Scientist: A histidine, the only one in the target, sits on a strand at the site our nanobody faces. The target is a DUF4232 domain-containing protein from Streptomyces, possibly just one domain of it.

Target sequence: MAIEAGSVCTSLTDRRYEVSCGTTAFGDIRYNCTAGQRVRCPRTAAVTLRNVGRIPMAVIVVSGVREGDRRFAPPTALAPGSTVTLRPRPEGGYFFDILVRSVKPGHGVVKVLAVR

Starting nanobody: EVQLVESGGGLVQPGGSLRLSCAASGRTSSIGVMAWFRQAPGQEREFVAGIIWSIDYPLYADSVRGRFTNSRDNSKNTLYLQMNSLRAEDTAVYYCAAVGFGFFNLKNLLGRVAYWGQGTLVTVSS

Numbering runs sequentially along each chain, with no antibody scheme. How do the two meet?

Colleague: These structures and effects are all computational: a prediction, rather than an assay, decides each outcome. The binder's CDR2 lies against that histidine, H107, and nearby target residues, while CDR3 pairs with the target strand carrying V8 and T10. Each mutant is compared with the parent sequence, the best design so far, and replaces it only by ranking higher.

Scientist: Binder I52, in CDR2, rests against target V109. What does I52L do?

Colleague: Predicted affinity is lower, and the mutant has no reliable placement on the target. Leucine is just as hydrophobic but branches farther from the backbone, so shape may matter here.

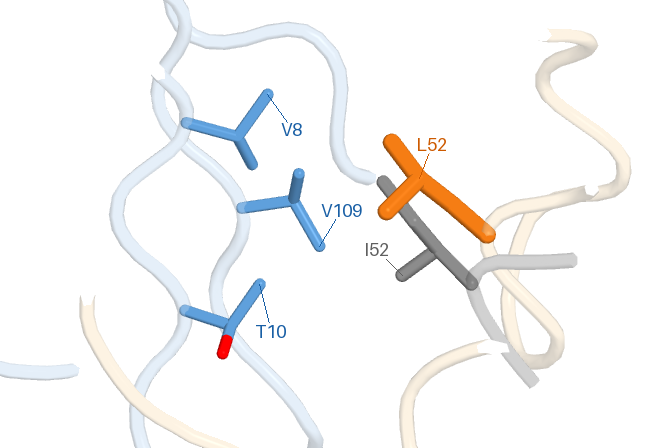
I52L beside target V8, T10 and V109, with the old side chain gray, the new one orange and target residues blue, as in all close-ups. Each close-up shows one of several predicted models, with close polar atoms joined by dashes; the discussion ignores those that don't recur across predictions.

Scientist: What about S54A, Y57L and F104Q together? In CDR2, S54 touches target H107 and Y57 hydrogen-bonds to target K111. In CDR3, F104 lies against target V8 and pairs with its backbone.

Colleague: The calculation disfavors this mutant and leaves its binding mode uncertain. Polar glutamine may suit the valine poorly, but the three mutations can't be separated.

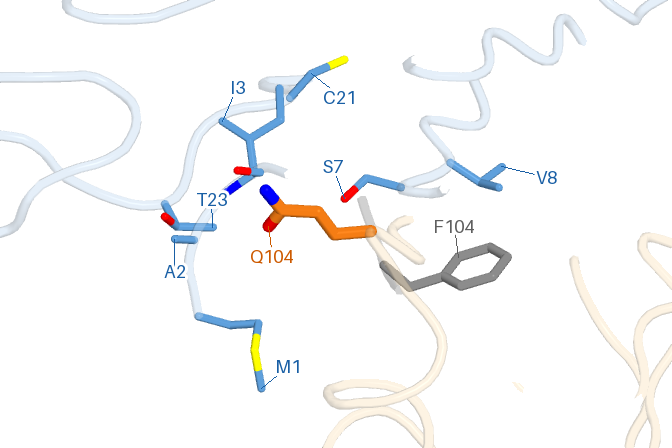
F104Q, overlaid on the parent's pose, near target S7, V8 and C21.

Scientist: Suppose we combine Y57W, G102F and K107Y. Y57 has its bond to target K111. In CDR3, G102 hydrogen-bonds through its backbone to target T10, and K107 forms a salt bridge with target E4.

Colleague: That is a poorer predicted binder, again without a dependable pose. Crowding at the paired backbones or loss of the positive charge could each contribute.

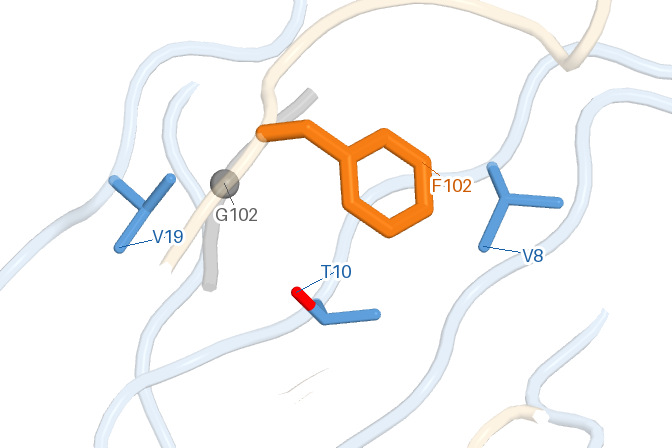
G102F, overlaid on the parent's pose, near target V8, T10 and V19.

Scientist: Binder G32 in CDR1 and A114 in CDR3 make no consistent contact with the target. How do G32A and A114D fare?

Colleague: Predicted binding is improved, and both enter the parent sequence. A32 grazes target T10, while D114 has no lasting contact. The added methyl might fill a small gap or steady the loop, though this pair alone can't assign the credit.

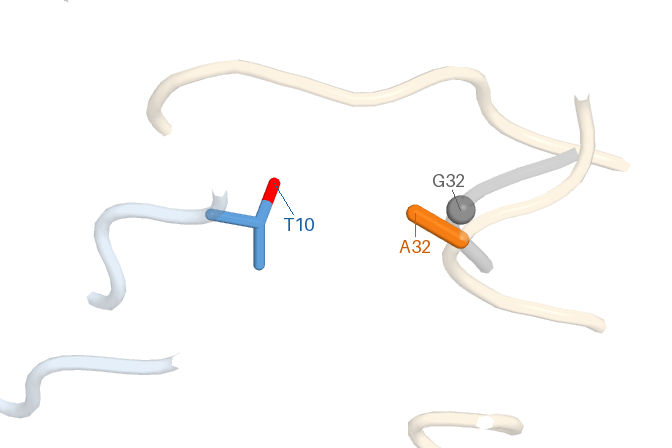
G32A beside target T10.

Scientist: Then take A32R with I55L. A32 has that light touch on target T10, and I55, in CDR2, nestles against target V52, G53, R54 and V109.

Colleague: The mutant ranks far lower, and its position on the target is unresolved. Arginine may be too long for the space by T10, or leucine may fit the CDR2 patch badly.

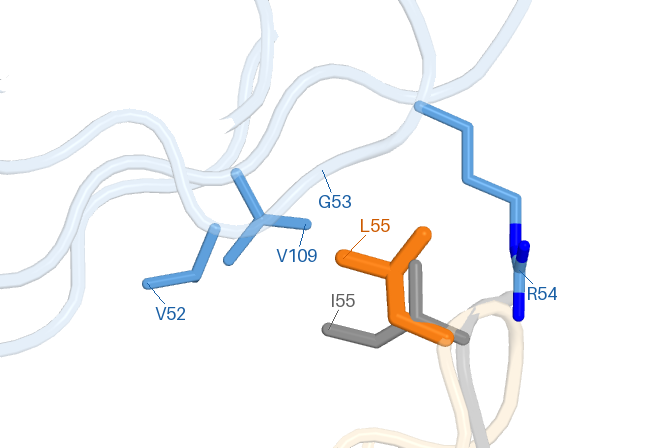
I55L among target V52, G53, R54 and V109.

Scientist: How about S29Y, I31T and F101I? In CDR1, S29 brushes target H107 and I31 has no regular partner. F101, in CDR3, covers target T10, S11, L12 and H107.

Colleague: Predicted affinity is much higher, so all three are kept. Y29 leans on target L12 and makes a backbone hydrogen bond to H107, which T31 just reaches. I101 keeps T10 through L12 but leaves the histidine, and binder A32 now sits against T10. Perhaps the smaller residue at 101 lets CDR1 settle closer.

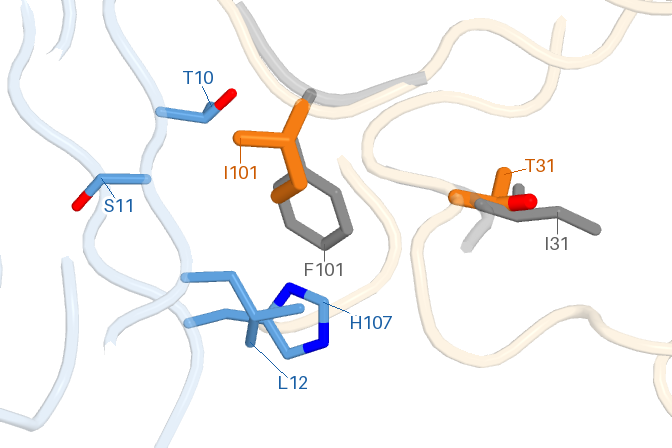
F101I and I31T with target T10, S11, L12 and H107.

Scientist: What happens with Y57L and K107L, at the residues bonded to target K111 and E4, respectively?

Colleague: Predicted binding is reduced. L57 has no persistent contact, and L107 only skims target E4. Leucine can't pair with a carboxylate, so the missing salt bridge is a plausible cause, although it isn't tested alone.

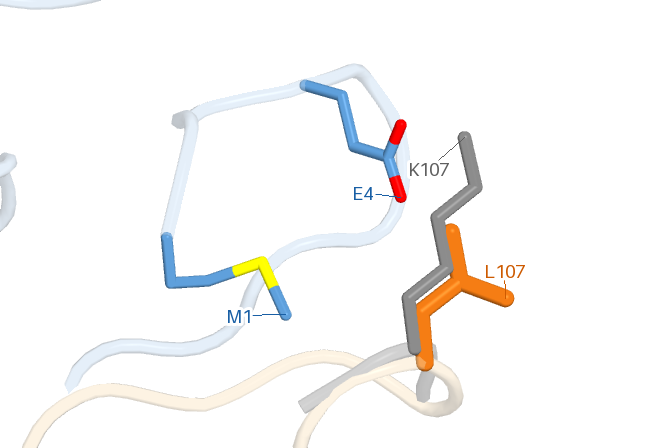
K107L near target M1 and E4.

Scientist: Consider Y29W, G100P and N105S. Y29 engages target L12 and H107. In CDR3, G100 lightly meets target T10, and N105 rests on target S7.

Colleague: This one ranks lower. W29 and S105 retain the old contacts, P100 loses T10, and binder I101 gains target H107. Proline may constrain the loop awkwardly, but the contacts point to no clear cause.

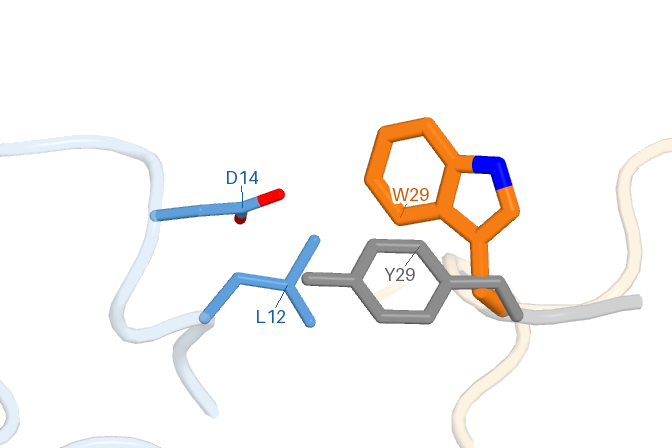
Y29W near target L12 and D14.

Scientist: And Y29S alone, returning to serine where the ring meets target L12 and the backbone bonds to H107?

Colleague: The reversal is disfavored by the calculation. S29 keeps the backbone bond but loses L12. That suggests the ring's hydrophobic packing supplies part of the earlier three-mutation gain.

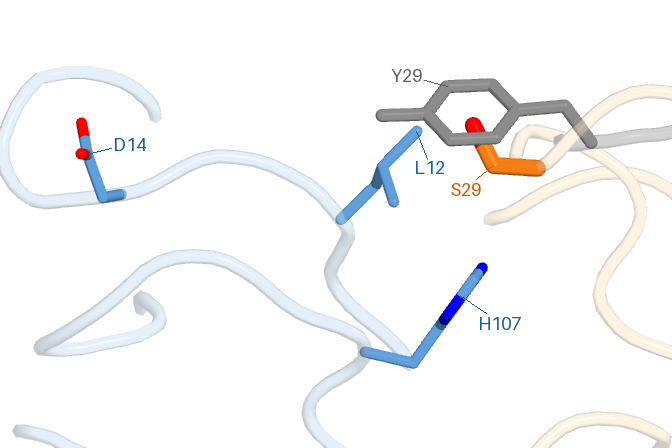
Y29S with target L12, D14 and H107.

Scientist: A32G is another reversal, at the alanine now seated against target T10. What is its effect?

Colleague: Predicted affinity is much lower, and G32 no longer holds contact with T10. This isolates the alanine's contribution in the current parent sequence. Its methyl probably fills space beside the threonine, and may also make CDR1 less flexible.

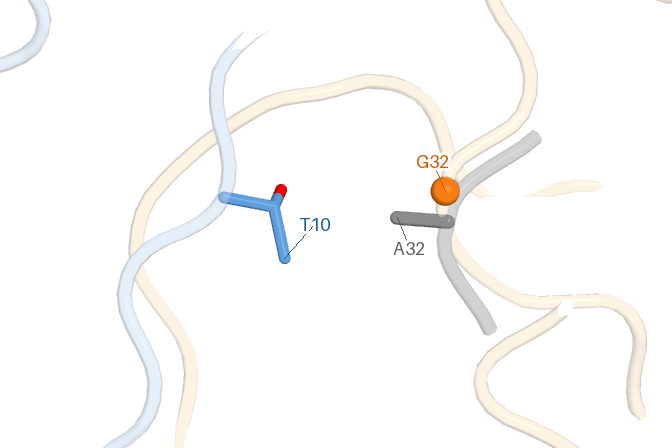
A32G next to target T10.

Scientist: What does G102S do, where the glycine backbone hydrogen-bonds to target T10?

Colleague: It makes a much poorer predicted binder. The hydrogen bonds survive, so the contacts don't explain it. Glycine may allow a backbone shape or close approach that a side chain hinders, which would also fit the mutant containing G102F.

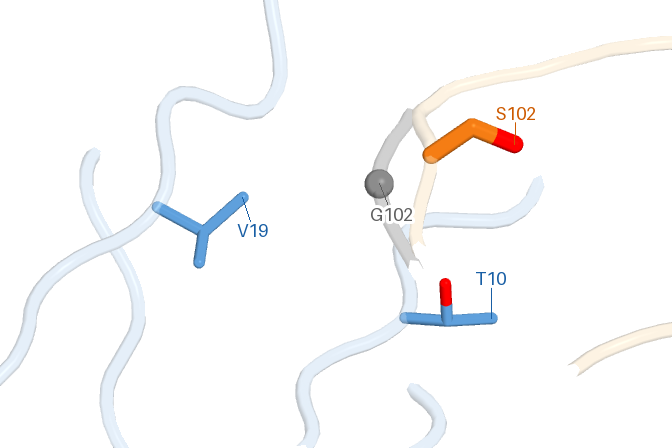
G102S near target T10 and V19.

Scientist: Binder F103, in CDR3, sits among target M1, I3, S7, C9, C21 and G22. How does F103Y compare?

Colleague: It ranks below the parent sequence. Y103 hydrogen-bonds to target S7 and the backbone of A2, but loses its packing with I3, C9 and G22. The new bonds apparently don't repay the loss of a snug fit in this largely nonpolar pocket.

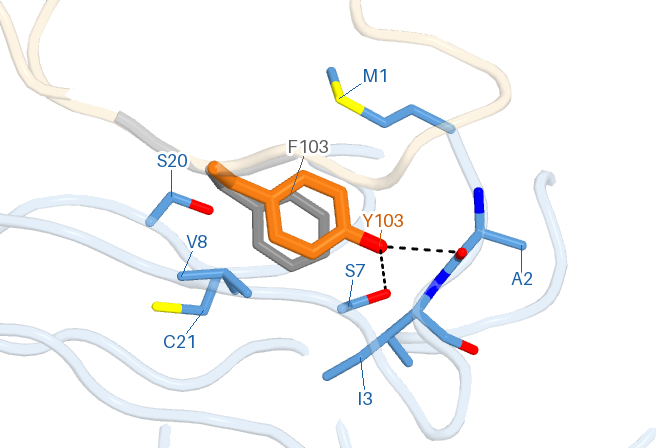
F103Y among target M1, A2, I3, S7 and C21.

Scientist: S54 lies against target H107. What comes of S54Y?

Colleague: Predicted binding is reduced. Y54 still meets the histidine and finds no new partner. The extra bulk may be hard to accommodate, but the contacts leave the reason open.

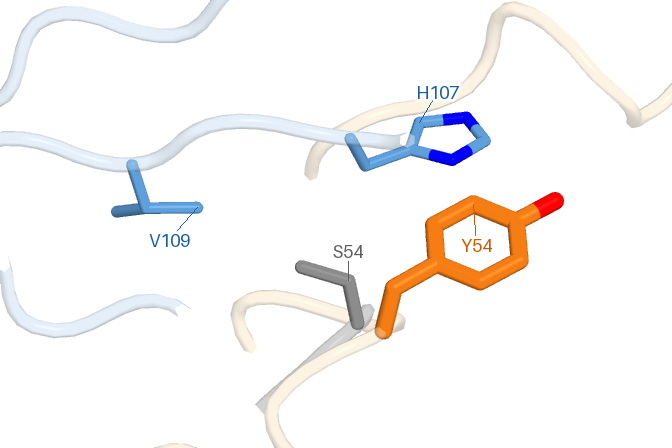
S54Y beside target H107 and V109.

Scientist: And Y57S on its own, at the tyrosine that hydrogen-bonds to target K111?

Colleague: The calculation favors it, and S57 joins the parent sequence. It has no steady target contact, so the gain has no evident explanation at the interface. The bond to K111 looks dispensable, which makes its loss a less likely cause in the earlier combinations that replaced Y57.

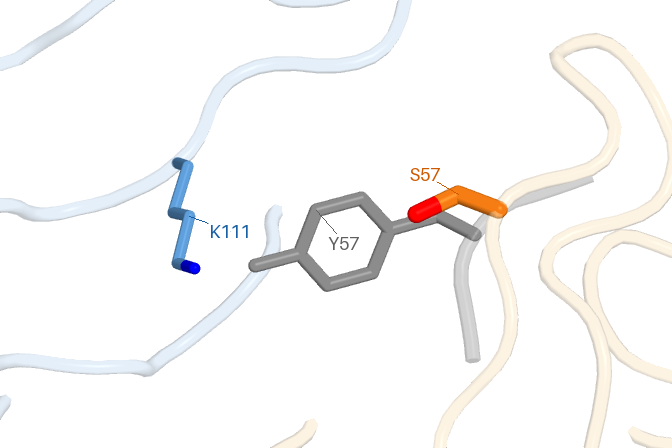
Y57S near target K111.

Scientist: N105 rests on target S7. What does the calculation make of N105F?

Colleague: Predicted affinity drops sharply. F105 spreads across target M1, A2, E4 and S7, while binder K107 loses its packing against E4. The ring may intrude on that charged pair, so touching more of the target need not help.

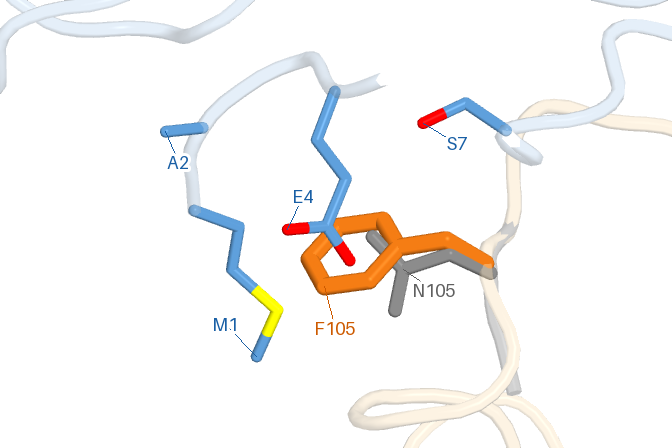
N105F with target M1, A2, E4 and S7.

Scientist: What if G102Y comes with N105R? Those are the glycine paired with target T10 and the asparagine on target S7.

Colleague: The pair is strongly disfavored by the calculation, and no trustworthy pose emerges. Since even serine is costly at 102, tyrosine could be enough to explain it. Arginine's share is unknown.

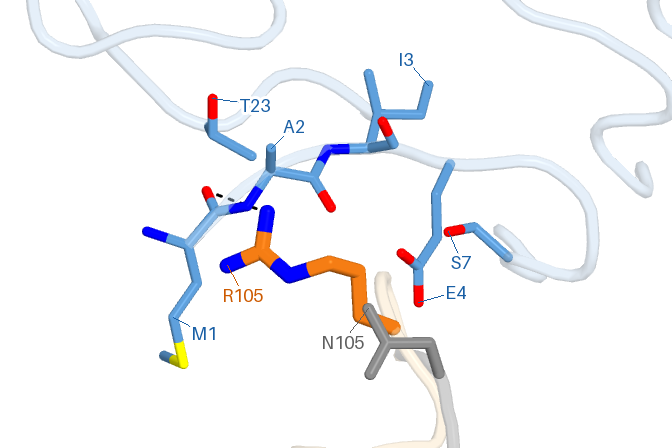
N105R near target M1, E4 and S7.

Scientist: Take T31I with F104Q. T31 just reaches target H107, and F104 has its packing and backbone pairing with target V8.

Colleague: This mutant ranks much lower, with no convincing placement. Both mutants carrying F104Q lack a reliable pose, consistent with a need for the ring at V8, but each has other mutations too.

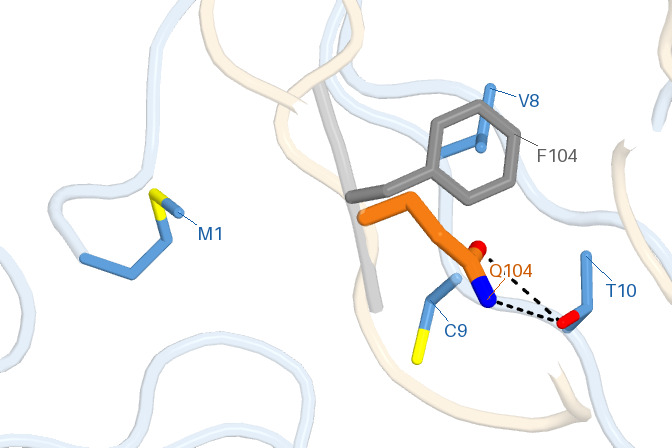
F104Q near target V8, C9 and T10.

Scientist: How do F103W and F104M fare together? F103 fills the pocket around target I3 and C21, and F104 lies on target V8.

Colleague: Predicted binding is greatly reduced. W103 keeps the pocket contacts and adds target A2, while M104 retains the backbone bond to V8 but stops packing on it. The surroundings shift too: binder L106 picks up V8 as I52 loses it, N105 trades S7 for a hydrogen bond to E4, and K107 loses its packing on E4. Either mutation could be unsettling the loop.

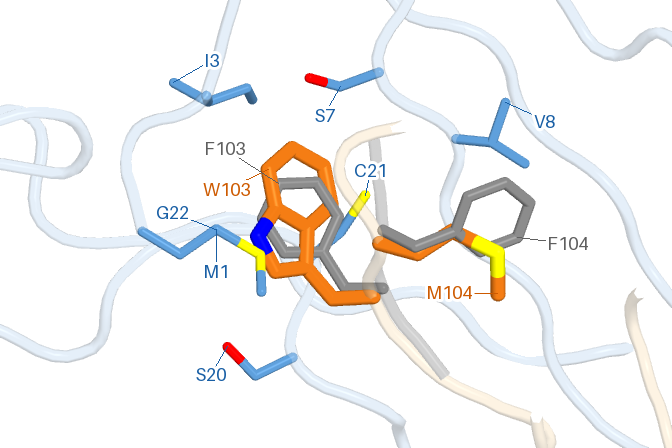
F103W and F104M with target I3, S7, V8 and C21.

Scientist: Which design comes out best overall?

Colleague: The one carrying S29Y, I31T, G32A, Y57S, F101I and A114D. It ranks far above the start and has a confidently predicted interface, in which Y29 also lies against target H107 and binder S30 hydrogen-bonds to target R15. Whether it really binds is unknown.

Final nanobody: EVQLVESGGGLVQPGGSLRLSCAASGRTYSTAVMAWFRQAPGQEREFVAGIIWSIDSPLYADSVRGRFTNSRDNSKNTLYLQMNSLRAEDTAVYYCAAVGIGFFNLKNLLGRVDYWGQGTLVTVSS

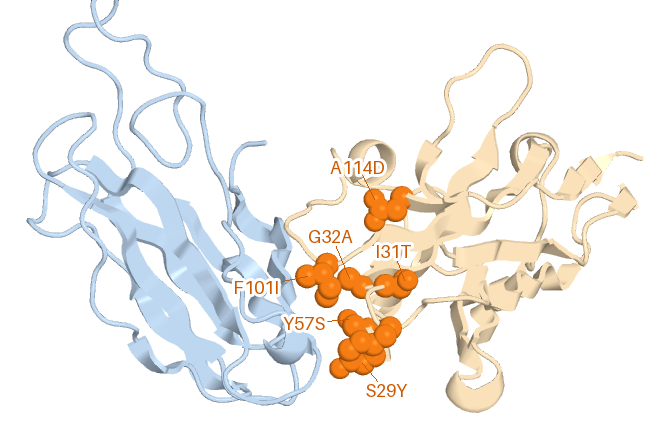
The final complex, with the target pale blue, the binder pale orange and side chains that differ from the start as orange spheres.

Scientist: So what does this target want from a binder?

Colleague: The predictions favor a CDR3 whose backbone pairs with target V8 and T10, with glycine at binder 102 and phenylalanine at 103 in the pocket by target I3 and C21. In CDR1, they favor alanine at 32 against target T10 and tyrosine at 29 over target L12. In CDR2, they prefer isoleucine at 52 by target V109, and serine over tyrosine at 54 and 57. Single mutations support each of those side chains.

With evidence only from combinations, they also lean toward isoleucine at 55 and 101 for hydrophobic packing, phenylalanine at 104 on target V8, and lysine at 107 opposite target E4. They disfavor a side chain at 102, a hydroxyl on the ring at 103, and a bulky aromatic at 54 or 105. Close fit around the paired strand appears to matter more than extra contacts.